Fitting a nanobody to the helices of a MazG domain protein

A tryptophan sits on a helix of the target, its broad ring one turn along from a tyrosine and next door to a glutamate. The target is an NTP pyrophosphohydrolase MazG putative catalytic core domain-containing protein, and the binder is a nanobody whose three CDR loops are modelled against this mix of aromatic and acidic side chains. Every structure and every effect on binding here is computed, not measured.

Target sequence: MKEFDKNYKLLDEMYQDDYYPAFLVDKVKDELQKVIDLLESGETDIEVVQETLDEAVCGINDLQEEFDENDSEIETVARECIAANVAYILEWFNIPIDTEEAIRERDW

Starting nanobody: QVQLQESGGGLEQPGGSLRLSCATSGVKGPIFAMGWYRQAPGKQRELVATFTVPGGEEYADFVEGRFTISRDNAKNTVYLQMNGLRPEDTAVYYCHAKILSYRAAGLVDYWGQGTQVTVSS

Modelled complex:
Amino acid sequence: MKEFDKNYKLLDEMYQDDYYPAFLVDKVKDELQKVIDLLESGETDIEVVQETLDEAVCGINDLQEEFDENDSEIETVARECIAANVAYILEWFNIPIDTEEAIRERDW
Amino acid sequence: QVQLQESGGGLEQPGGSLRLSCATSGVKGPIFAMGWYRQAPGKQRELVATFTVPGGEEYADFVEGRFTISRDNAKNTVYLQMNGLRPEDTAVYYCHAKILSYRAAGLVDYWGQGTQVTVSS
Repeated sequence: MKEFDKNYKLLDEMYQDDYYPAFLVDKVKDELQKVIDLLESGETDIEVVQETLDEAVCGINDLQEEFDENDSEIETVARECIAANVAYILEWFNIPIDTEEAIRERDW
Repeated sequence: QVQLQESGGGLEQPGGSLRLSCATSGVKGPIFAMGWYRQAPGKQRELVATFTVPGGEEYADFVEGRFTISRDNAKNTVYLQMNGLRPEDTAVYYCHAKILSYRAAGLVDYWGQGTQVTVSS
């Protein structure tokens, strides 16, 4: 079983920007962590990985209201950051899902 | 703009040695992989050696222990030490890097212009 990169700072660009409340970025990170946890367990079935990605992305969709309530928004910078982080996770575990497909359930 | 600059190619005799260097500039995101590919006339580009962050050093089978990849993180430079050169090693050698780009929302492959290695008597 392969551990995810311990030196990689998930969502670093969003954490560094005061526009995004850290406690909300923590919630986005928690959704991505579900995917990492699955992959660390050794899962390689593409359909199972995609289902977990869909669930994580839907969880992030649900956070949009909280961002709005805190004078923030999941907008272009956040979208690019989240997508880049998903791509890094998938490449680390050698999962052949294209990034656009991986985040296909997003509404952000 | 990410740039990769190779150097160190040239003409060598069978059994000889060359050291290729690849310097990087303009990198703003994490480097996932970095290494060397080659392409001989009429053939497809093929991996020679690479570092990947999860996997470490990887070498193509044809290297047979003759080449060694190394890096100097302080200089953002990767090297390929090529010993025991053979005529079939004749090719253009390309530096390659796979780097996270936030603007591309993903990992992007970058290539150098290539350096010619020719092995003949």

Residues are numbered sequentially along each chain, not by an antibody scheme. Each mutant is made from the running best, initially the starting nanobody, and compared with it.

Gly55Asp puts an acid in CDR2, replacing a glycine that has no lasting contact with the target. Predicted binding is weaker. The aspartate finds no steady partner either, so the contacts do not explain the loss. The loop may prefer glycine's backbone freedom.

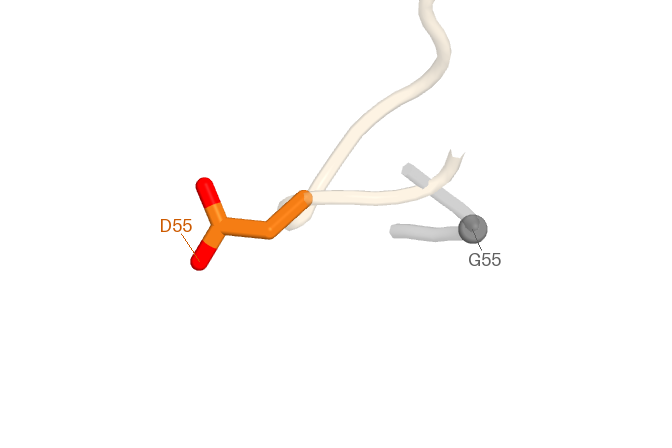
Gly55Asp, with the old binder overlaid on the new pose, the old residue gray and the new one orange; target residues, blue in the close-ups, are too distant to appear here. In every panel, a dashed line is a polar contact in that particular model; the description keeps to bonds found in a majority of the models.

Tyr102Val swaps a CDR3 aromatic for a small branched side chain. The tyrosine rests against the target's Glu13, Cys81 and Ala84. Predicted binding is about the same, and the running best keeps its tyrosine. Valine touches Glu13, Glu80 and Cys81 on the target, and the even result suggests that the ring contributes little overall.

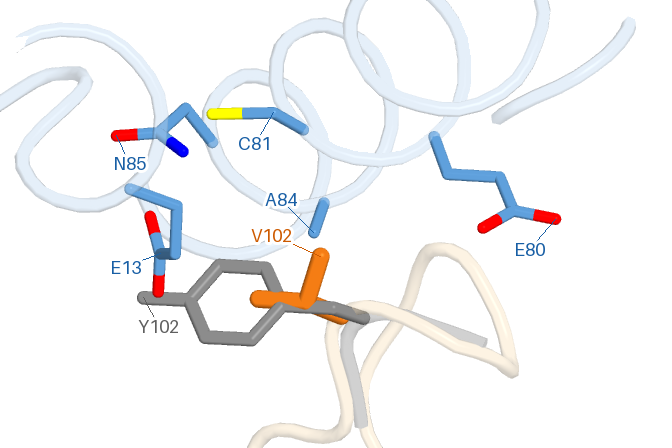
Tyr102Val beside target residues Glu13, Glu80, Cys81, Ala84 and Asn85.

Tyr102Asn replaces that same tyrosine with a short polar amide. This time predicted binding is stronger, and the mutant becomes the running best. Asparagine stays against the target's Glu13 and Cys81 and adds a hydrogen bond to Glu13. Its neighbor in the binder, Arg103, now forms salt bridges with the target's Glu13 and Glu80 and a hydrogen bond to the backbone of Val77. The amide probably helps both directly and by letting the arginine settle among the acids.

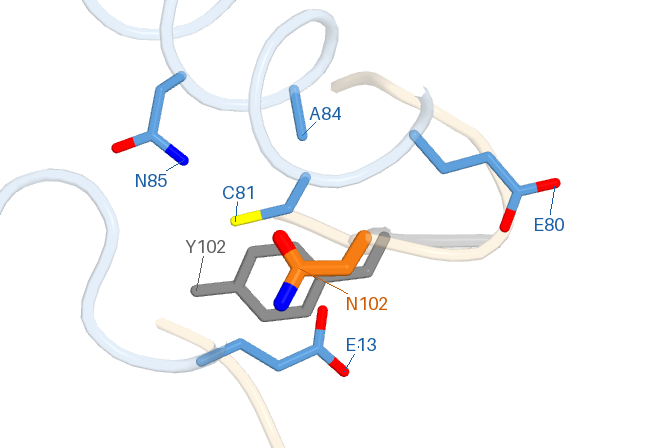
Tyr102Asn with the target's Glu13, Glu80, Cys81, Ala84 and Asn85.

Ser101Gly removes a CDR3 side chain that only grazes the target's Ala84. Predicted binding is much weaker, and the nanobody can no longer be placed reliably on the target. So faint a contact hardly accounts for that. Glycine may loosen the stretch of loop that presents the binder's Asn102 and Arg103.

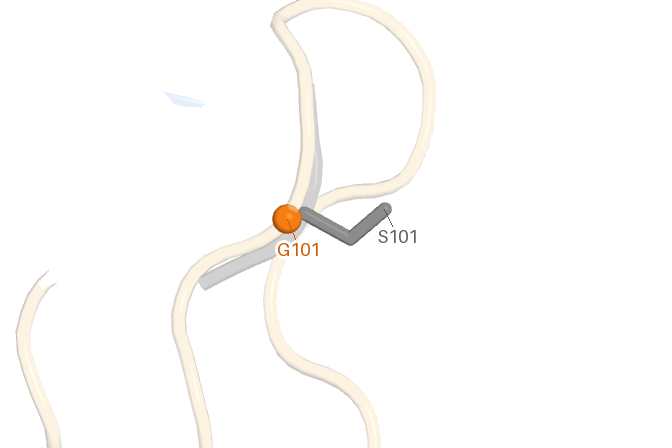
Ser101Gly overlaid on the earlier design's pose, with no target residue near enough to draw.

In CDR1, Phe32Trp enlarges a ring that lies against the target's Tyr88, Glu91 and Trp92, the trio described at the outset. The result is far weaker predicted binding, with no trustworthy model of the complex. Tryptophan is still aromatic, so the likely trouble is a shape that does not match the space phenylalanine fills.

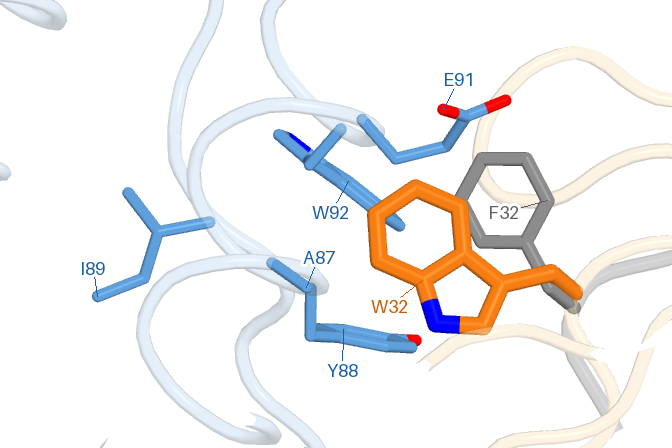
Phe32Trp on the earlier design's pose, with target residues Ala87, Tyr88, Ile89, Glu91 and Trp92.

Ala105Asn introduces an amide in CDR3 where a methyl group meets the target's Glu80. Predicted binding becomes much weaker, and the arrangement of the two proteins is uncertain. Asparagine can in principle hydrogen bond to a glutamate, but this spot may leave too little room for the larger side chain.

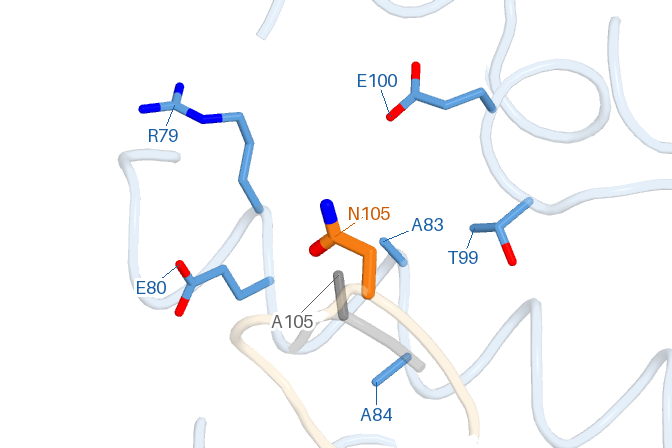
Ala105Asn among target residues Arg79, Glu80, Ala83, Ala84, Thr99 and Glu100.

Further along CDR3, Leu107Ser exchanges a leucine that leans on the target's Glu91 for a small hydroxyl side chain. The mutant has far weaker predicted binding and no dependable pose. Glutamate has a nonpolar stem beneath its charged tip, and leucine plausibly covers that surface in a way the short, polar serine cannot.

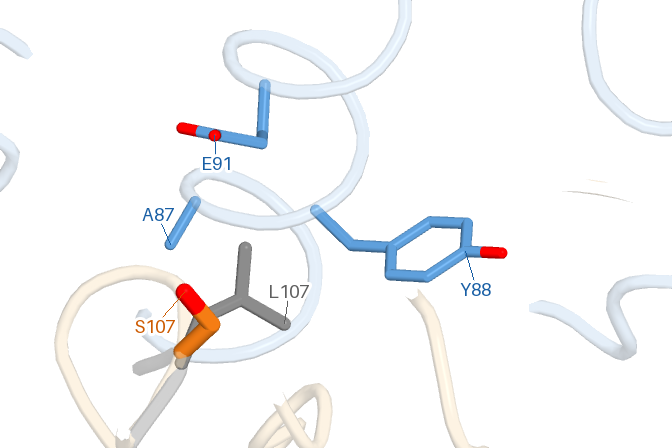
Leu107Ser placed on the earlier design's pose, near the target's Ala87, Tyr88 and Glu91.

Arg103Asn shortens and neutralizes the binder residue that pairs with the target's Glu13 and Glu80 and hydrogen bonds to the Val77 backbone. Predicted binding is much weaker, and no convincing complex emerges. Asparagine can still donate hydrogen bonds, but it presumably lacks the reach and positive charge needed to link the glutamates.

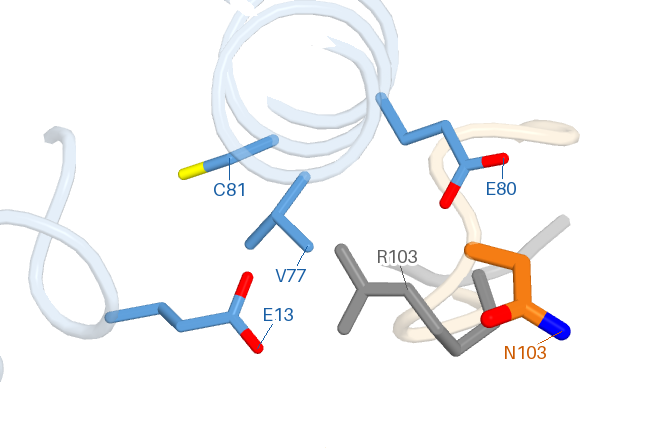
Arg103Asn superimposed on the earlier design's pose, with target residues Glu13, Val77, Glu80 and Cys81.

Back in CDR2, Val53Glu places a charge where valine touches the target's Trp92. Predicted binding comes out weaker. The glutamate still lies against that tryptophan, so the contact survives with different chemistry. A carboxylate is costly to pull out of water beside an aromatic ring, and the target's overall negative charge may add to the penalty.

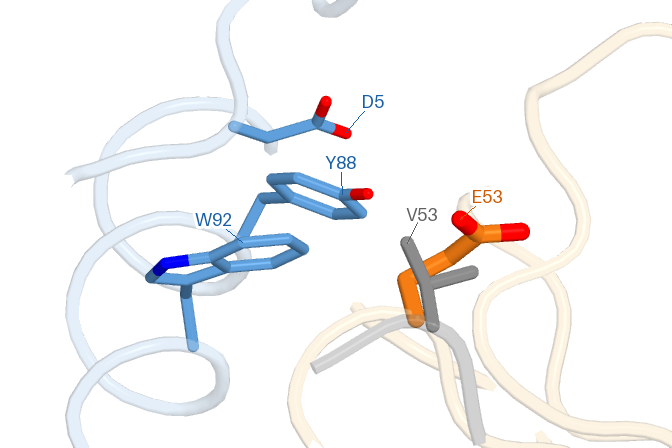
Val53Glu alongside the target's Asp5, Tyr88 and Trp92.

Arg103Val tries a compact hydrocarbon in place of the arginine that reaches the target's Glu13, Val77 and Glu80. Predicted binding is far weaker. Valine merely brushes Glu80, the arginine's salt bridges and backbone hydrogen bond are gone, and the binder's Asn102 loses touch with the target's Cys81. With polar and nonpolar replacements both faring poorly, length and charge look like what this position needs.

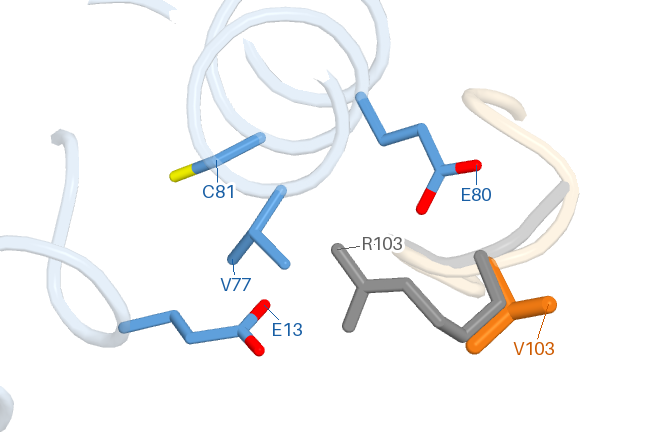
Arg103Val with target residues Glu13, Val77, Glu80 and Cys81.

Asn102His substitutes an imidazole ring for the amide that hydrogen bonds to the target's Glu13 and touches Cys81. The mutation leaves predicted binding much weaker and the pose unresolved. Size alone is an unlikely explanation, since the larger tyrosine is accommodated in the starting design. Histidine may be unable to reproduce the amide's bonding geometry, though there are no reliable contacts to confirm it.

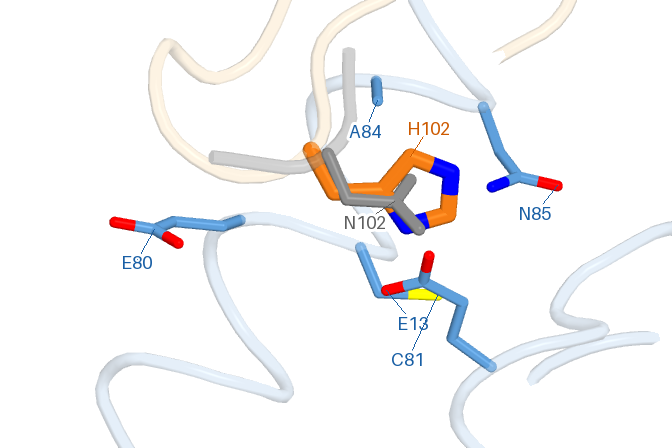
Asn102His near the target's Glu13, Glu80, Cys81, Ala84 and Asn85.

Phe32Ala trims the CDR1 side chain facing the target's Tyr88, Glu91 and Trp92 down to a methyl group. Much weaker predicted binding follows, without a well-defined complex. Alanine probably leaves this aromatic patch uncovered. Together with the tryptophan mutant, it suggests a site sensitive to both too little bulk and too much.

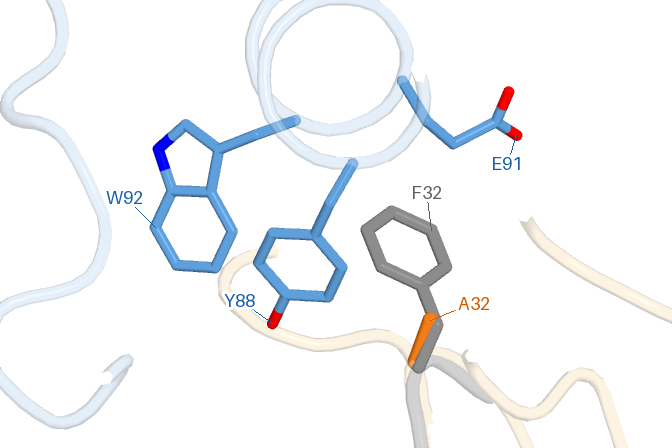
Phe32Ala overlaid on the earlier design's pose, beside target residues Tyr88, Glu91 and Trp92.

Pro54Ala replaces a rigid CDR2 proline that sits against the target's Trp92. Predicted binding is stronger, so Ala54 joins Asn102 in the running best. Alanine touches the same tryptophan and picks up no new partner, which leaves the gain unexplained by contacts. One possibility is that a less constrained backbone lets the loop rest more comfortably on the ring.

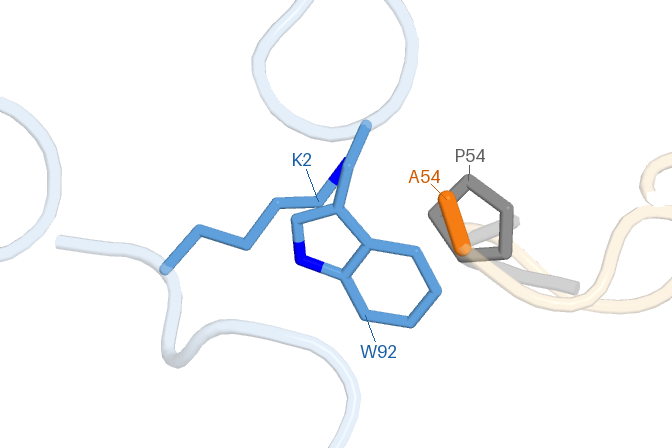
Pro54Ala with the target's Lys2 and Trp92.

Phe32Met offers a flexible hydrophobic chain in place of the ring that contacts the target's Tyr88, Glu91 and Trp92. Predicted binding is far weaker. Methionine keeps Tyr88 and Glu91 but misses Trp92, and contacts shift elsewhere too. The binder's Pro30 and Val53 now meet the target's Tyr88, and its Ala54 meets the target's Lys2. In CDR3, Leu100 loses the target's Tyr8, while Asn102 parts from the target's Glu13, hydrogen bond included. The phenyl ring seems to help set how the whole nanobody sits, which would fit the tryptophan and alanine results as well.

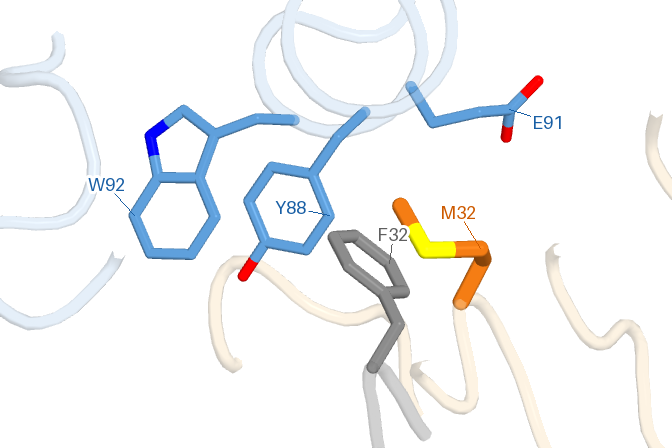
Phe32Met next to target residues Tyr88, Glu91 and Trp92.

Leu100Thr puts a shorter, partly polar residue in CDR3 where leucine nestles among the target's Tyr8, Ala84 and Tyr88. Predicted binding turns out much weaker, and the nanobody's placement is unreliable. Threonine is probably too short to span the gap between the tyrosines, and it brings a hydroxyl into a largely nonpolar spot.

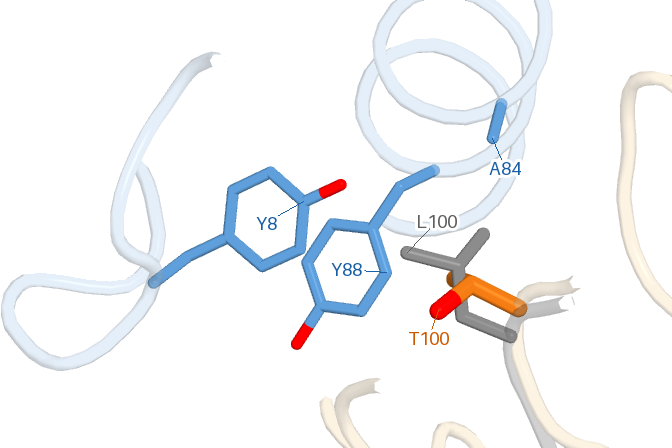
Leu100Thr among the target's Tyr8, Ala84 and Tyr88.

Leu107Phe installs an aromatic ring in place of a leucine that, in the current running best, touches the target's Tyr88 as well as Glu91. Predicted binding is stronger, and the mutation is kept. Phenylalanine retains those neighbors and also reaches the target's Ala87. Broader nonpolar coverage of the helix is the likely benefit, consistent with the large loss when serine occupies this position.

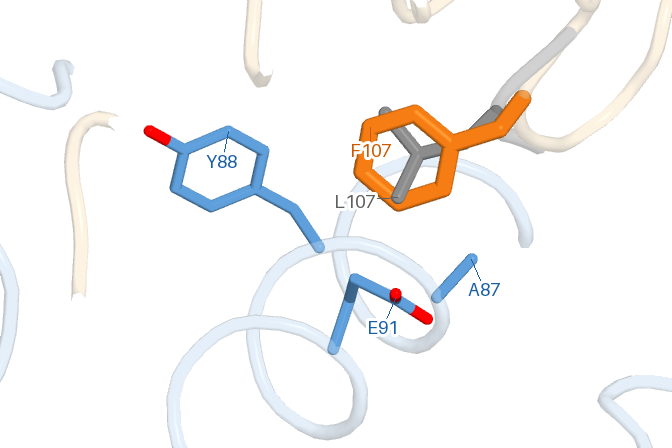
Leu107Phe with target residues Ala87, Tyr88 and Glu91.

The best design overall is Pro54Ala + Tyr102Asn + Leu107Phe. Its predicted binding is much stronger than that of the starting nanobody, and its interface is modelled with confidence. That interface also includes a salt bridge from the binder's Lys98 to the target's Glu91, whose contribution no mutant tests directly.

Final nanobody: QVQLQESGGGLEQPGGSLRLSCATSGVKGPIFAMGWYRQAPGKQRELVATFTVAGGEEYADFVEGRFTISRDNAKNTVYLQMNGLRPEDTAVYYCHAKILSNRAAGFVDYWGQGTQVTVSS

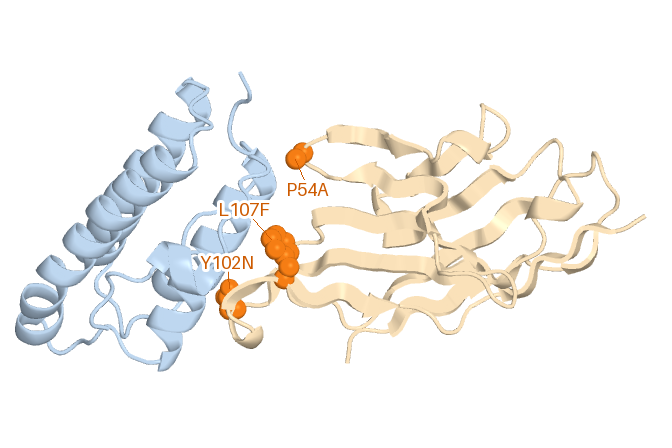
The whole final complex, with the target pale blue, the binder pale orange and the side chains changed by Pro54Ala + Tyr102Asn + Leu107Phe shown as orange spheres.

The predictions favor a binder that matches two kinds of surface on this target. The aromatic region calls for nonpolar side chains of the right shape. The binder's Phe32 covers the target's Tyr88, Glu91 and Trp92, its Leu100 spans the target's Tyr8, Ala84 and Tyr88, and a phenylalanine at binder position 107 extends the coverage to the target's Ala87. In CDR2, modest nonpolar residues, Val53 and Ala54, suit the target's Trp92. The acidic region calls for polar partners: a compact amide at binder position 102 to hydrogen bond with the target's Glu13, and a long, positive arginine at 103 to link that glutamate with the target's Glu80.

The same predictions argue against acids at binder positions 53 and 55, glycine at 101, histidine at 102 and asparagine in place of the small alanine at 105. They also strongly disfavor short polar residues at 100 and 107, short neutral ones at 103, and a larger, smaller or more flexible substitute for the binder's Phe32.